# Substitutions in a minibinder against a DUF465 domain-containing protein

The target was a DUF465 domain-containing protein from Gammaproteobacteria.

Target sequence: MKTEKLIHRIQKLLQRAPEETKLKKLHKTIKALRNKQKDLEQKLKRTQGKHARQRLQQKIDVLYVQRRKGIEVYRQLKAERREAA

Starting binder sequence: HLSLREIVLKVLERSNESTEKLRKALETAGAEALKVAEEEAAKVRAQEEPSEEAIENLKKAVRSLLKAVFGGKEDPEVIEHDVDDVVRAVLQ

Modelled complex:
Amino acid sequence: MKTEKLIHRIQKLLQRAPEETKLKKLHKTIKALRNKQKDLEQKLKRTQGKHARQRLQQKIDVLYVQRRKGIEVYRQLKAERREAA
Amino acid sequence: HLSLREIVLKVLERSNESTEKLRKALETAGAEALKVAEEEAAKVRAQEEPSEEAIENLKKAVRSLLKAVFGGKEDPEVIEHDVDDVVRAVLQ
């Protein structure tokens, strides 16, 4: 799956109301973002050229930010649903 | 430079755990793992361009530390993100 499609997927999940967000789907998407980040980090190790490396690093940084946002929401939803139970 | 201990506390404050509970966990369940992670962080910071091996050793030590602090009960995706946060902060 392309990086842009994965970012779009997580952003749509983060825009949903808290009670409508499916935790399993959010968790699966966070895992996919981590796997994609690892793939790009490996690609960065074998990539030469300042421009190509900068573009890869930018993609990695975006994935990292999206993972962080997803994790924050995931933790919040887990805590809220525990309290409501 | 923030110490590894301070970095870990800063990263984990977002977990909704009390700061005092986290400090106690680092002094008890996490004490040996913290010592190891501090040693690996020092090795990484001593290098102008840290080797892949040094970074991986730091990641492993931080992962063990976080697992010890949470008693092995936290979600792996949360742990891996927190590991990345800590390692990035060590490397600046």

Nothing here was measured; all structures and effects on binding are predictions.

## E74P and D75E

Incorporating E74P and D75E was predicted to reduce affinity sharply. In the binder loop, Glu74 had made no persistent contact, whereas Asp75 had hydrogen-bonded to the target's His27 and Tyr74 and leaned against the tyrosine. The mutant could not be placed reliably on the target, so a loop stiffened by proline and an overlong acid were both possible causes. The starting sequence remained the working design.

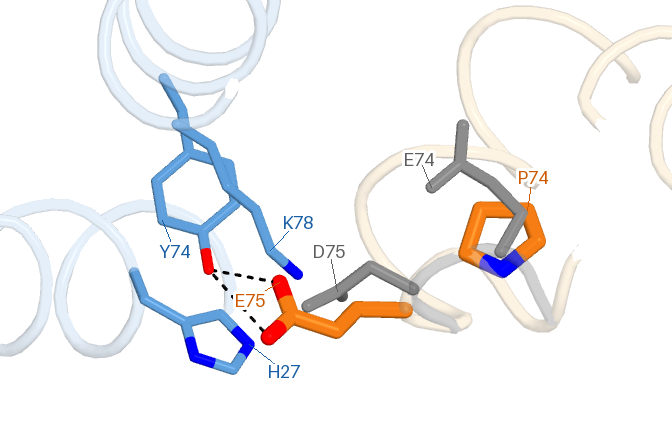
D75E and E74P near target His27, Tyr74 and Lys78, with old side chains in gray, new ones in orange and target residues in blue. In every panel, a dashed line is a polar contact in that particular model; a bond that most other predictions lack is treated as absent in the text.

## S15A

The computed verdict on S15A was neutral for binding. On binder helix 1, alanine rested against the target's Arg75 just as serine had, suggesting that the hydroxyl contributed little. The substitution was not kept.

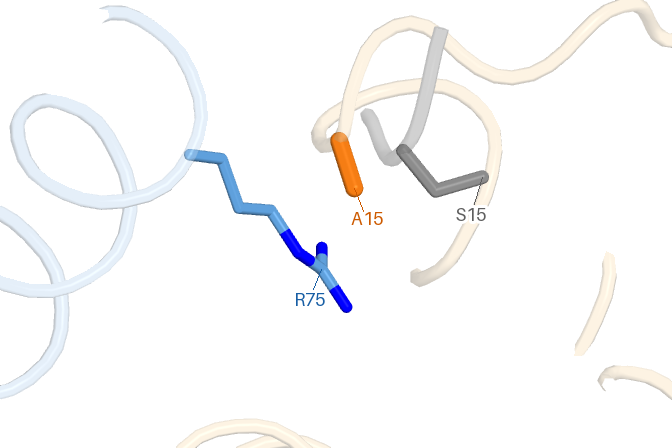
S15A beside target Arg75.

## D82E

Introduced into the binder, D82E improved the predicted affinity. Both acids formed a salt bridge from helix 5 to the target's Arg75, and the extra methylene may have let the carboxylate meet it more comfortably. Although binder Val78 lost its packing against target Tyr74, this mutant became the working design.

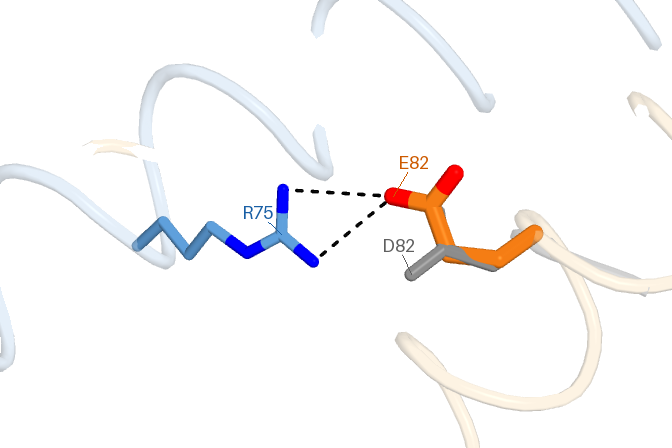
D82E beside target Arg75.

## H81D

H81D was predicted to weaken binding severely. His81, on binder helix 5, had nestled among the target's Tyr64, Arg67, Arg68 and Ile71, and with aspartate no dependable complex emerged. The nearby arginines might seem to invite an acid, but a short, charged side chain probably could not cover the nonpolar surface of their stems, the ring and the isoleucine. Histidine stayed.

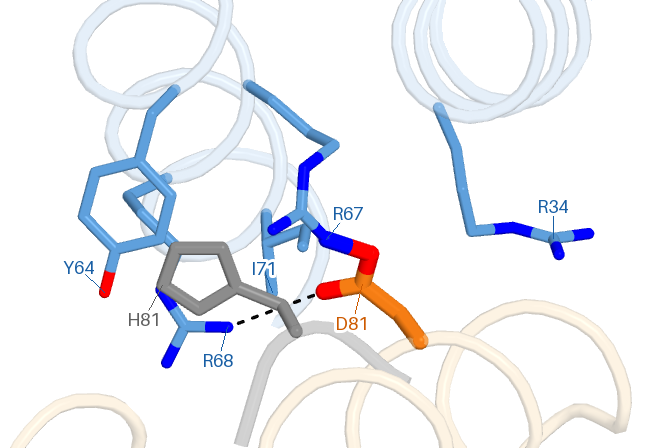
H81D with target Arg34, Tyr64, Arg67, Arg68 and Ile71.

## R14K and F70Y

The pair R14K and F70Y was judged stabilizing for the modelled complex. Lys14 on binder helix 1 still placed a positive charge near the target's Arg68, and Tyr70 on helix 4 only grazed target Arg75, as phenylalanine had.

The differences lay elsewhere. Binder Asn16 gained a hydrogen bond to target Arg75, and binder Asp75 and Glu77 settled against target His27 and Ile30, respectively. Meanwhile, binder Val78 left target Ile71, and binder Arg88 lost its salt bridge to target Asp61. Neither substitution could be credited alone, and both entered the working design.

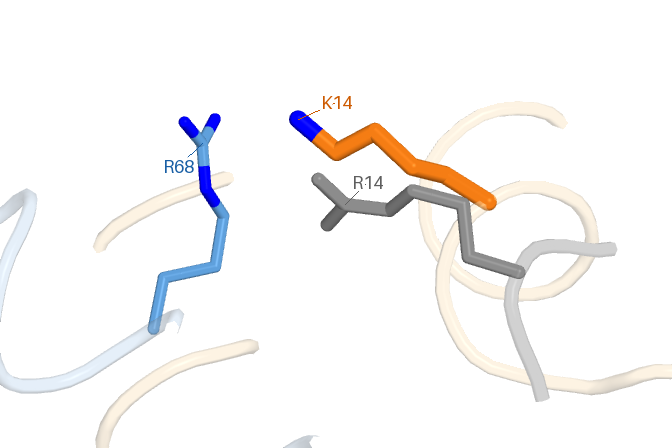
R14K near target Arg68.

## Y70F and E80D

Together, Y70F and E80D left the predicted affinity badly compromised. Binder Tyr70 had only brushed the target's Arg75, while Glu80 on helix 5 had lain against target Arg34. The mutant had no trustworthy binding mode. Since earlier designs had accommodated Phe70, the shortened acid was the likelier cause, but it was never tested alone. Both were discarded.

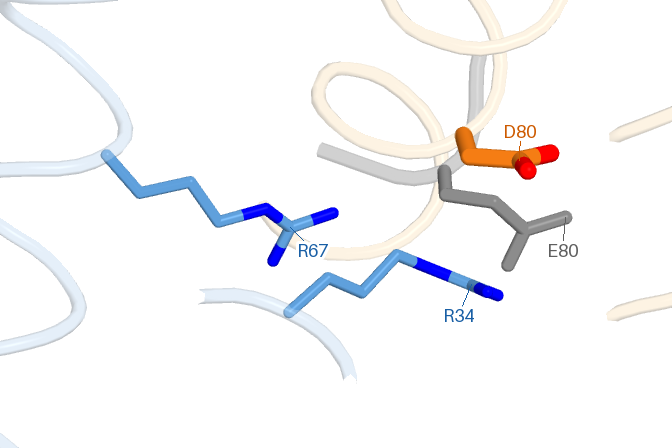
E80D with target Arg34 and Arg67.

## R88V

Incorporating R88V was expected to lower affinity greatly. Arg88, late in binder helix 5, had packed against the target's Tyr64, which valine scarcely reached. The salt bridge to target Asp61 was already absent from the working design, so the loss more plausibly reflected a long side chain no longer covering the ring. Arginine was retained.

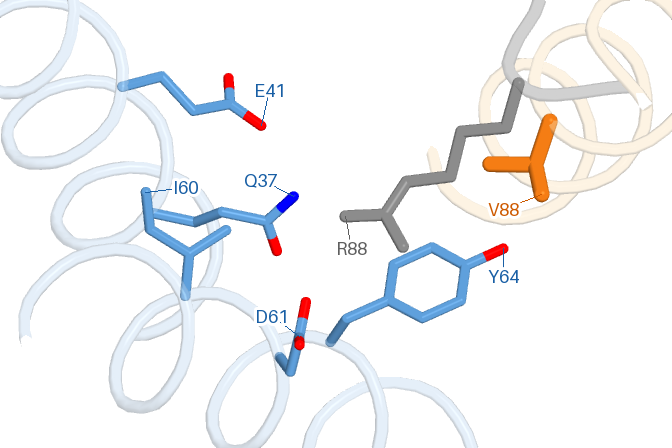
R88V with target Gln37, Glu41, Ile60, Asp61 and Tyr64.

## H81F

The prediction for H81F was stabilizing for binding. Phenylalanine occupied the same site as histidine, among the target's Tyr64, Arg67, Arg68 and Ile71, and its larger, nonpolar ring presumably suited that surface better. Binder Val78 regained target Ile71, and binder Asp85 formed a salt bridge with target Arg68, although binder Asp75 and Asp84 stopped packing against target His27 and Tyr64, respectively. This became the working design.

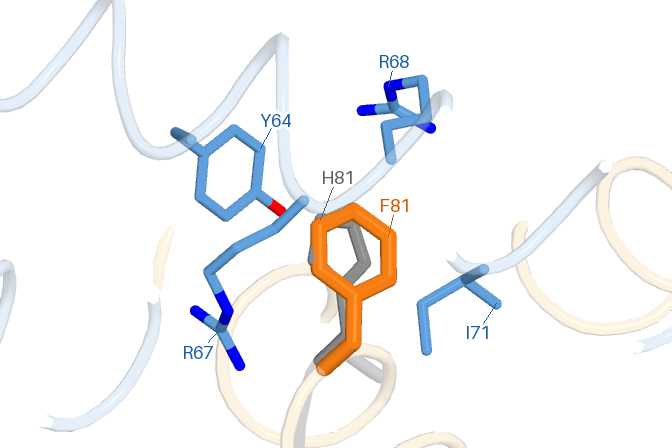
H81F among target Tyr64, Arg67, Arg68 and Ile71.

## E52D and P76T

With E52D and P76T in the binder, predicted affinity was essentially conserved. On helix 4, Asp52 kept the salt bridge to the target's Lys45 but lacked the packing that glutamate had added. Neither proline nor threonine at position 76, in helix 5, engaged the target consistently, although neighboring binder Asp75 lost its hydrogen bond to target Tyr74. The pair was not adopted.

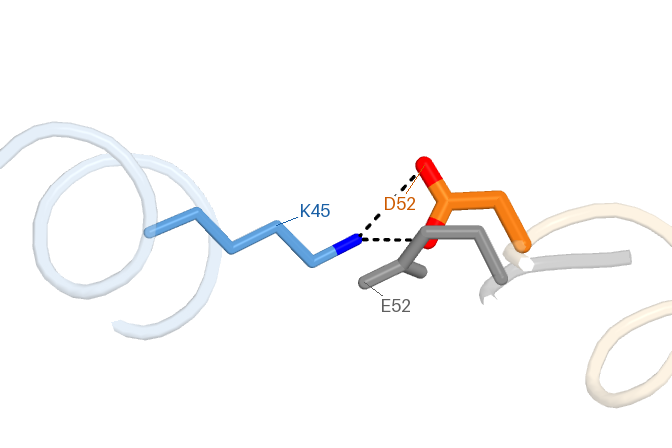
E52D, from the double mutant, beside target Lys45.

## E52D

Incorporating E52D alone was not predicted to alter affinity appreciably. Again the shorter acid gave up packing against the target's Lys45 while preserving the salt bridge, suggesting that side-chain length mattered little here. The working design kept Glu52.

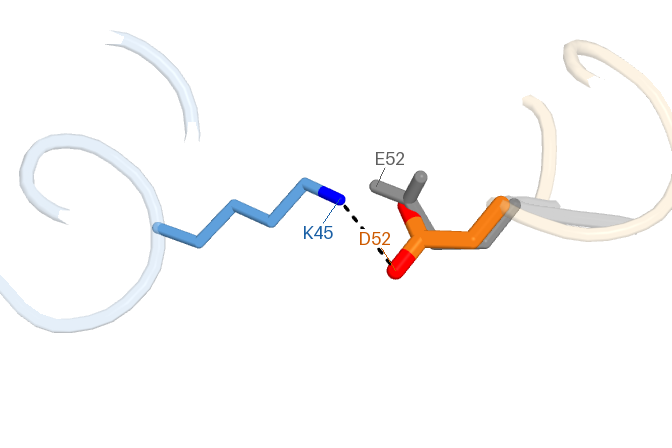
The single substitution E52D beside target Lys45.

## F81M

F81M came out neutral for binding in the model. Methionine filled the phenylalanine's place against the target's Tyr64, Arg67, Arg68 and Ile71. Binder Glu77 and Asp84 gained packing against target Arg34 and Tyr64, respectively, while binder Asp75 lost its packing on target Tyr74 and binder Asp85 its backbone hydrogen bond with target Tyr64. The site seemed to reward hydrophobic bulk, aromatic or not. Phe81 stayed.

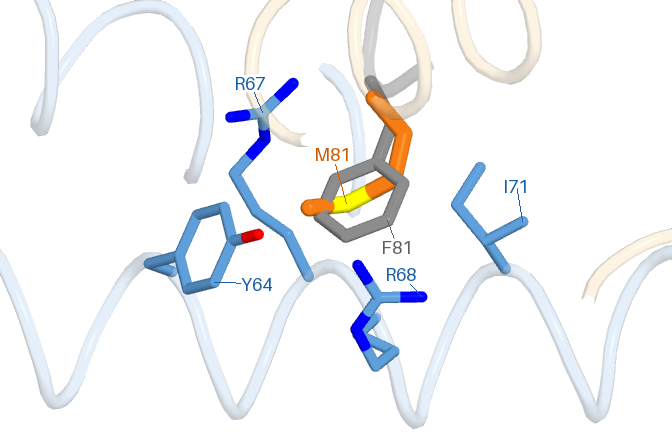
F81M among target Tyr64, Arg67, Arg68 and Ile71.

## D84W

Introduced into the binder, D84W gave a much poorer predicted affinity. Asp84 on helix 5 had formed a salt bridge with the target's Arg67. Tryptophan instead spread over target Gln37, Glu41 and Tyr64 and hydrogen-bonded to Glu41, while binder Asp85 lost its backbone hydrogen bond with that tyrosine. The added surface apparently did not repay the lost charge pair, and the indole may also have crowded its neighbors. The mutant was dropped.

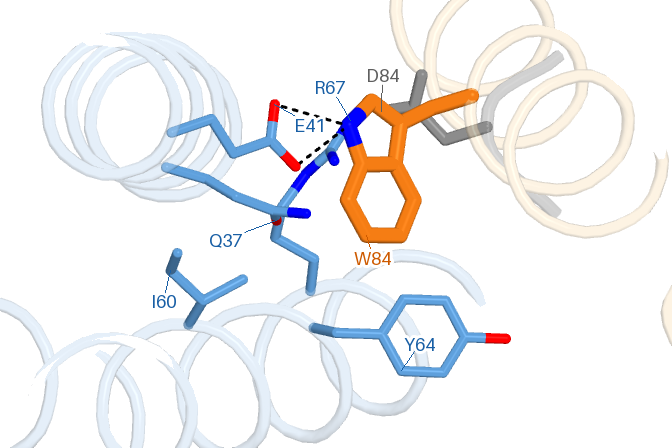
D84W with target Gln37, Glu41, Ile60, Tyr64 and Arg67.

## K14R

Restoring arginine through K14R was expected to leave affinity about the same. Either residue put a positive charge on the binder close to the target's Arg68. This hinted that the earlier paired gain owed more to F70Y, although the background had since changed. Lys14 remained.

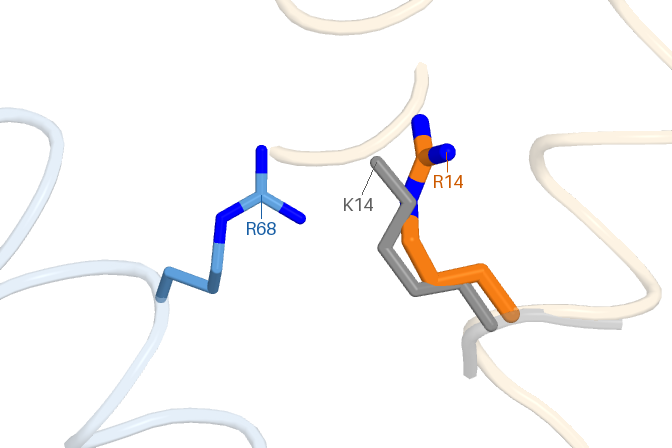
K14R near target Arg68.

## R88F

The computed verdict on R88F was strongly destabilizing. Where arginine had lain against the target's Tyr64, phenylalanine met target Arg34, Gln37, Lys38 and Glu41, and the whole binder shifted. Binder Glu52 parted from target Lys45, and binder Asp75 traded its hydrogen bond to target His27 for packing and a salt bridge with target Lys78. Binder Glu77 also picked up target Tyr74. Bulk alone seemed unable to hold the original arrangement, and the substitution was rejected.

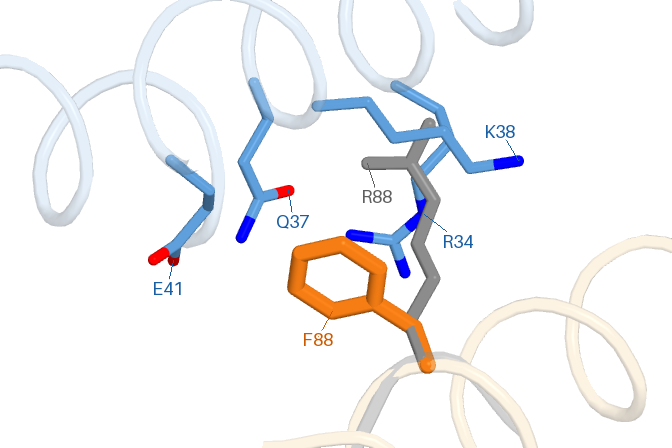
R88F with target Arg34, Gln37, Lys38 and Glu41, the old binder superimposed on the new pose.

## R88Q

Placed in the binder, R88Q left the modelled affinity heavily compromised. Glutamine also abandoned the target's Tyr64, lying against target Arg34 and hydrogen-bonding to target Glu41 in a displaced complex. Binder Asp75 reached target Lys78 and binder Val78 met target Tyr74, but binder Glu52 lost target Lys45, and binder Ser15 lost its backbone hydrogen bond to target Arg75.

Valine, phenylalanine and glutamine had all relinquished close packing on Tyr64, so arginine's reach, perhaps with its charge, probably helped seat the helix. It stayed.

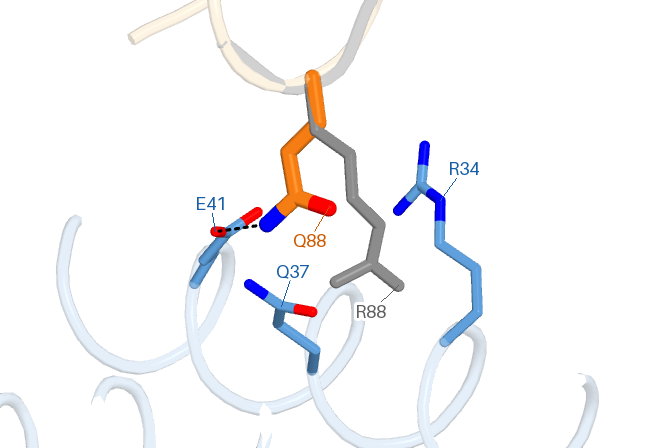
R88Q with target Arg34, Gln37 and Glu41, the old binder superimposed on the new pose.

## E52G and D84S

Incorporating E52G and D84S was predicted to reduce affinity. Gly52 no longer held the target's Lys45, and Ser84 only skimmed target Tyr64 and Arg67, where aspartate had paired with the arginine. Losing either salt bridge could have been responsible, and glycine may also have loosened binder helix 4. Neither substitution was kept.

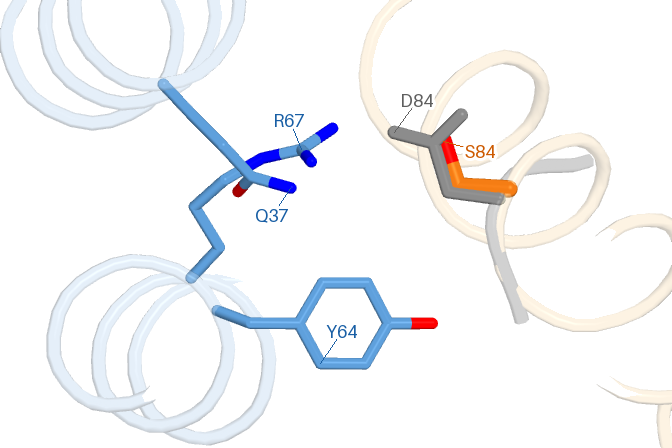
D84S with target Gln37, Tyr64 and Arg67.

## D75Y

D75Y proved markedly destabilizing for the predicted complex. From the binder loop, tyrosine packed against the target's Tyr74 and Lys78 but made neither of aspartate's hydrogen bonds to target His27 and Tyr74. Around target Arg34, binder Glu80 replaced Glu77 as the salt-bridge partner, and binder Arg63 brought a like charge close. Binder Glu52 also stopped packing on target Lys45. Aromatic contact seemed a poor exchange for the hydrogen bonds, and Asp75 was retained.

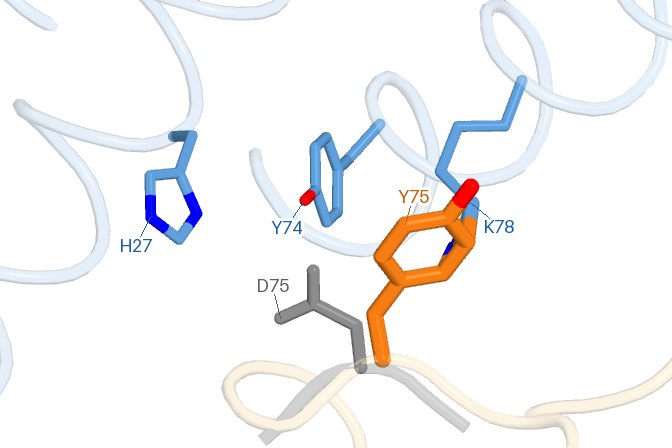
D75Y with target His27, Tyr74 and Lys78.

## D75E

Introduced on its own, D75E gave a far weaker predicted affinity. Glutamate still leaned on the target's Tyr74 and gained a salt bridge with target Lys78, but lost the hydrogen bonds to target His27 and Tyr74. With the charge unchanged, this pointed to aspartate's short reach as the useful feature. D75E might therefore have sufficed to explain the result with E74P and D75E together. The working design was unchanged.

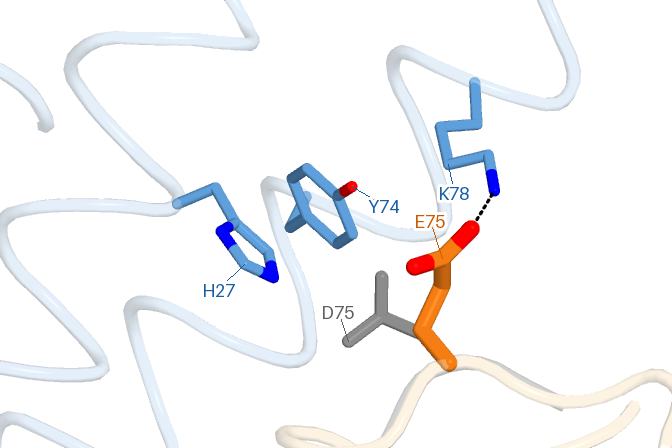
D75E with target His27, Tyr74 and Lys78.

## The resulting design and the target's preferences

The best design carried R14K, F70Y, H81F and D82E. It was predicted to bind far better than the starting sequence, with a confidently modelled interface.

Final binder sequence: HLSLREIVLKVLEKSNESTEKLRKALETAGAEALKVAEEEAAKVRAQEEPSEEAIENLKKAVRSLLKAVYGGKEDPEVIEFEVDDVVRAVLQ

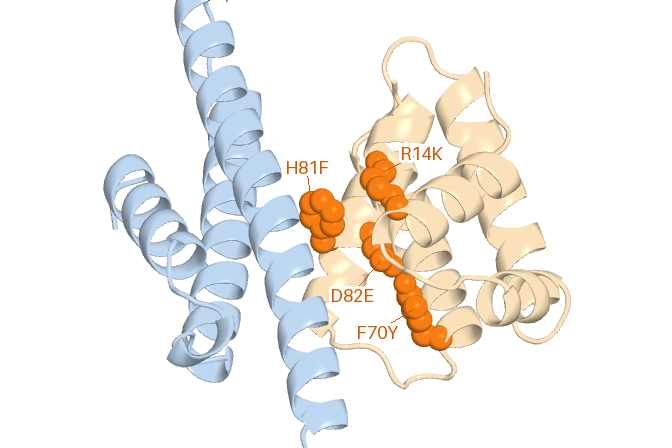
The whole final complex, with the target in pale blue, the binder in pale orange and side chains that differ from the start as orange spheres.

The predictions favored an acidic binder helix 5, laid along the target's basic helical surface around a hydrophobic center. That center was binder position 81, where phenylalanine or methionine covered target Tyr64, Ile71 and the adjoining arginines, with binder Val78 packing nearby. Around it, binder Glu77, Glu82, Asp84 and Asp85 paired with target Arg34, Arg75, Arg67 and Arg68, respectively, although Glu77 and Asp85 were never varied. Binder Arg88, against target Tyr64, outperformed every replacement tried.

The preferred acid depended on the position in the binder. The models favored aspartate at 75 for hydrogen bonding to target His27 and Tyr74, glutamate at 82 and, less certainly, glutamate at 80. Either acid served at 52, opposite target Lys45. On helix 1, lysine or arginine at 14 and serine or alanine at 15 fared alike, while on helix 4 tyrosine at 70 was a tentative preference.

The predictions argued against aspartate at binder position 81, a larger residue at 75, removing the acid at 84 and replacing Arg88. New contacts gained at the expense of those at 75, 84 or 88 consistently came with weaker predicted binding.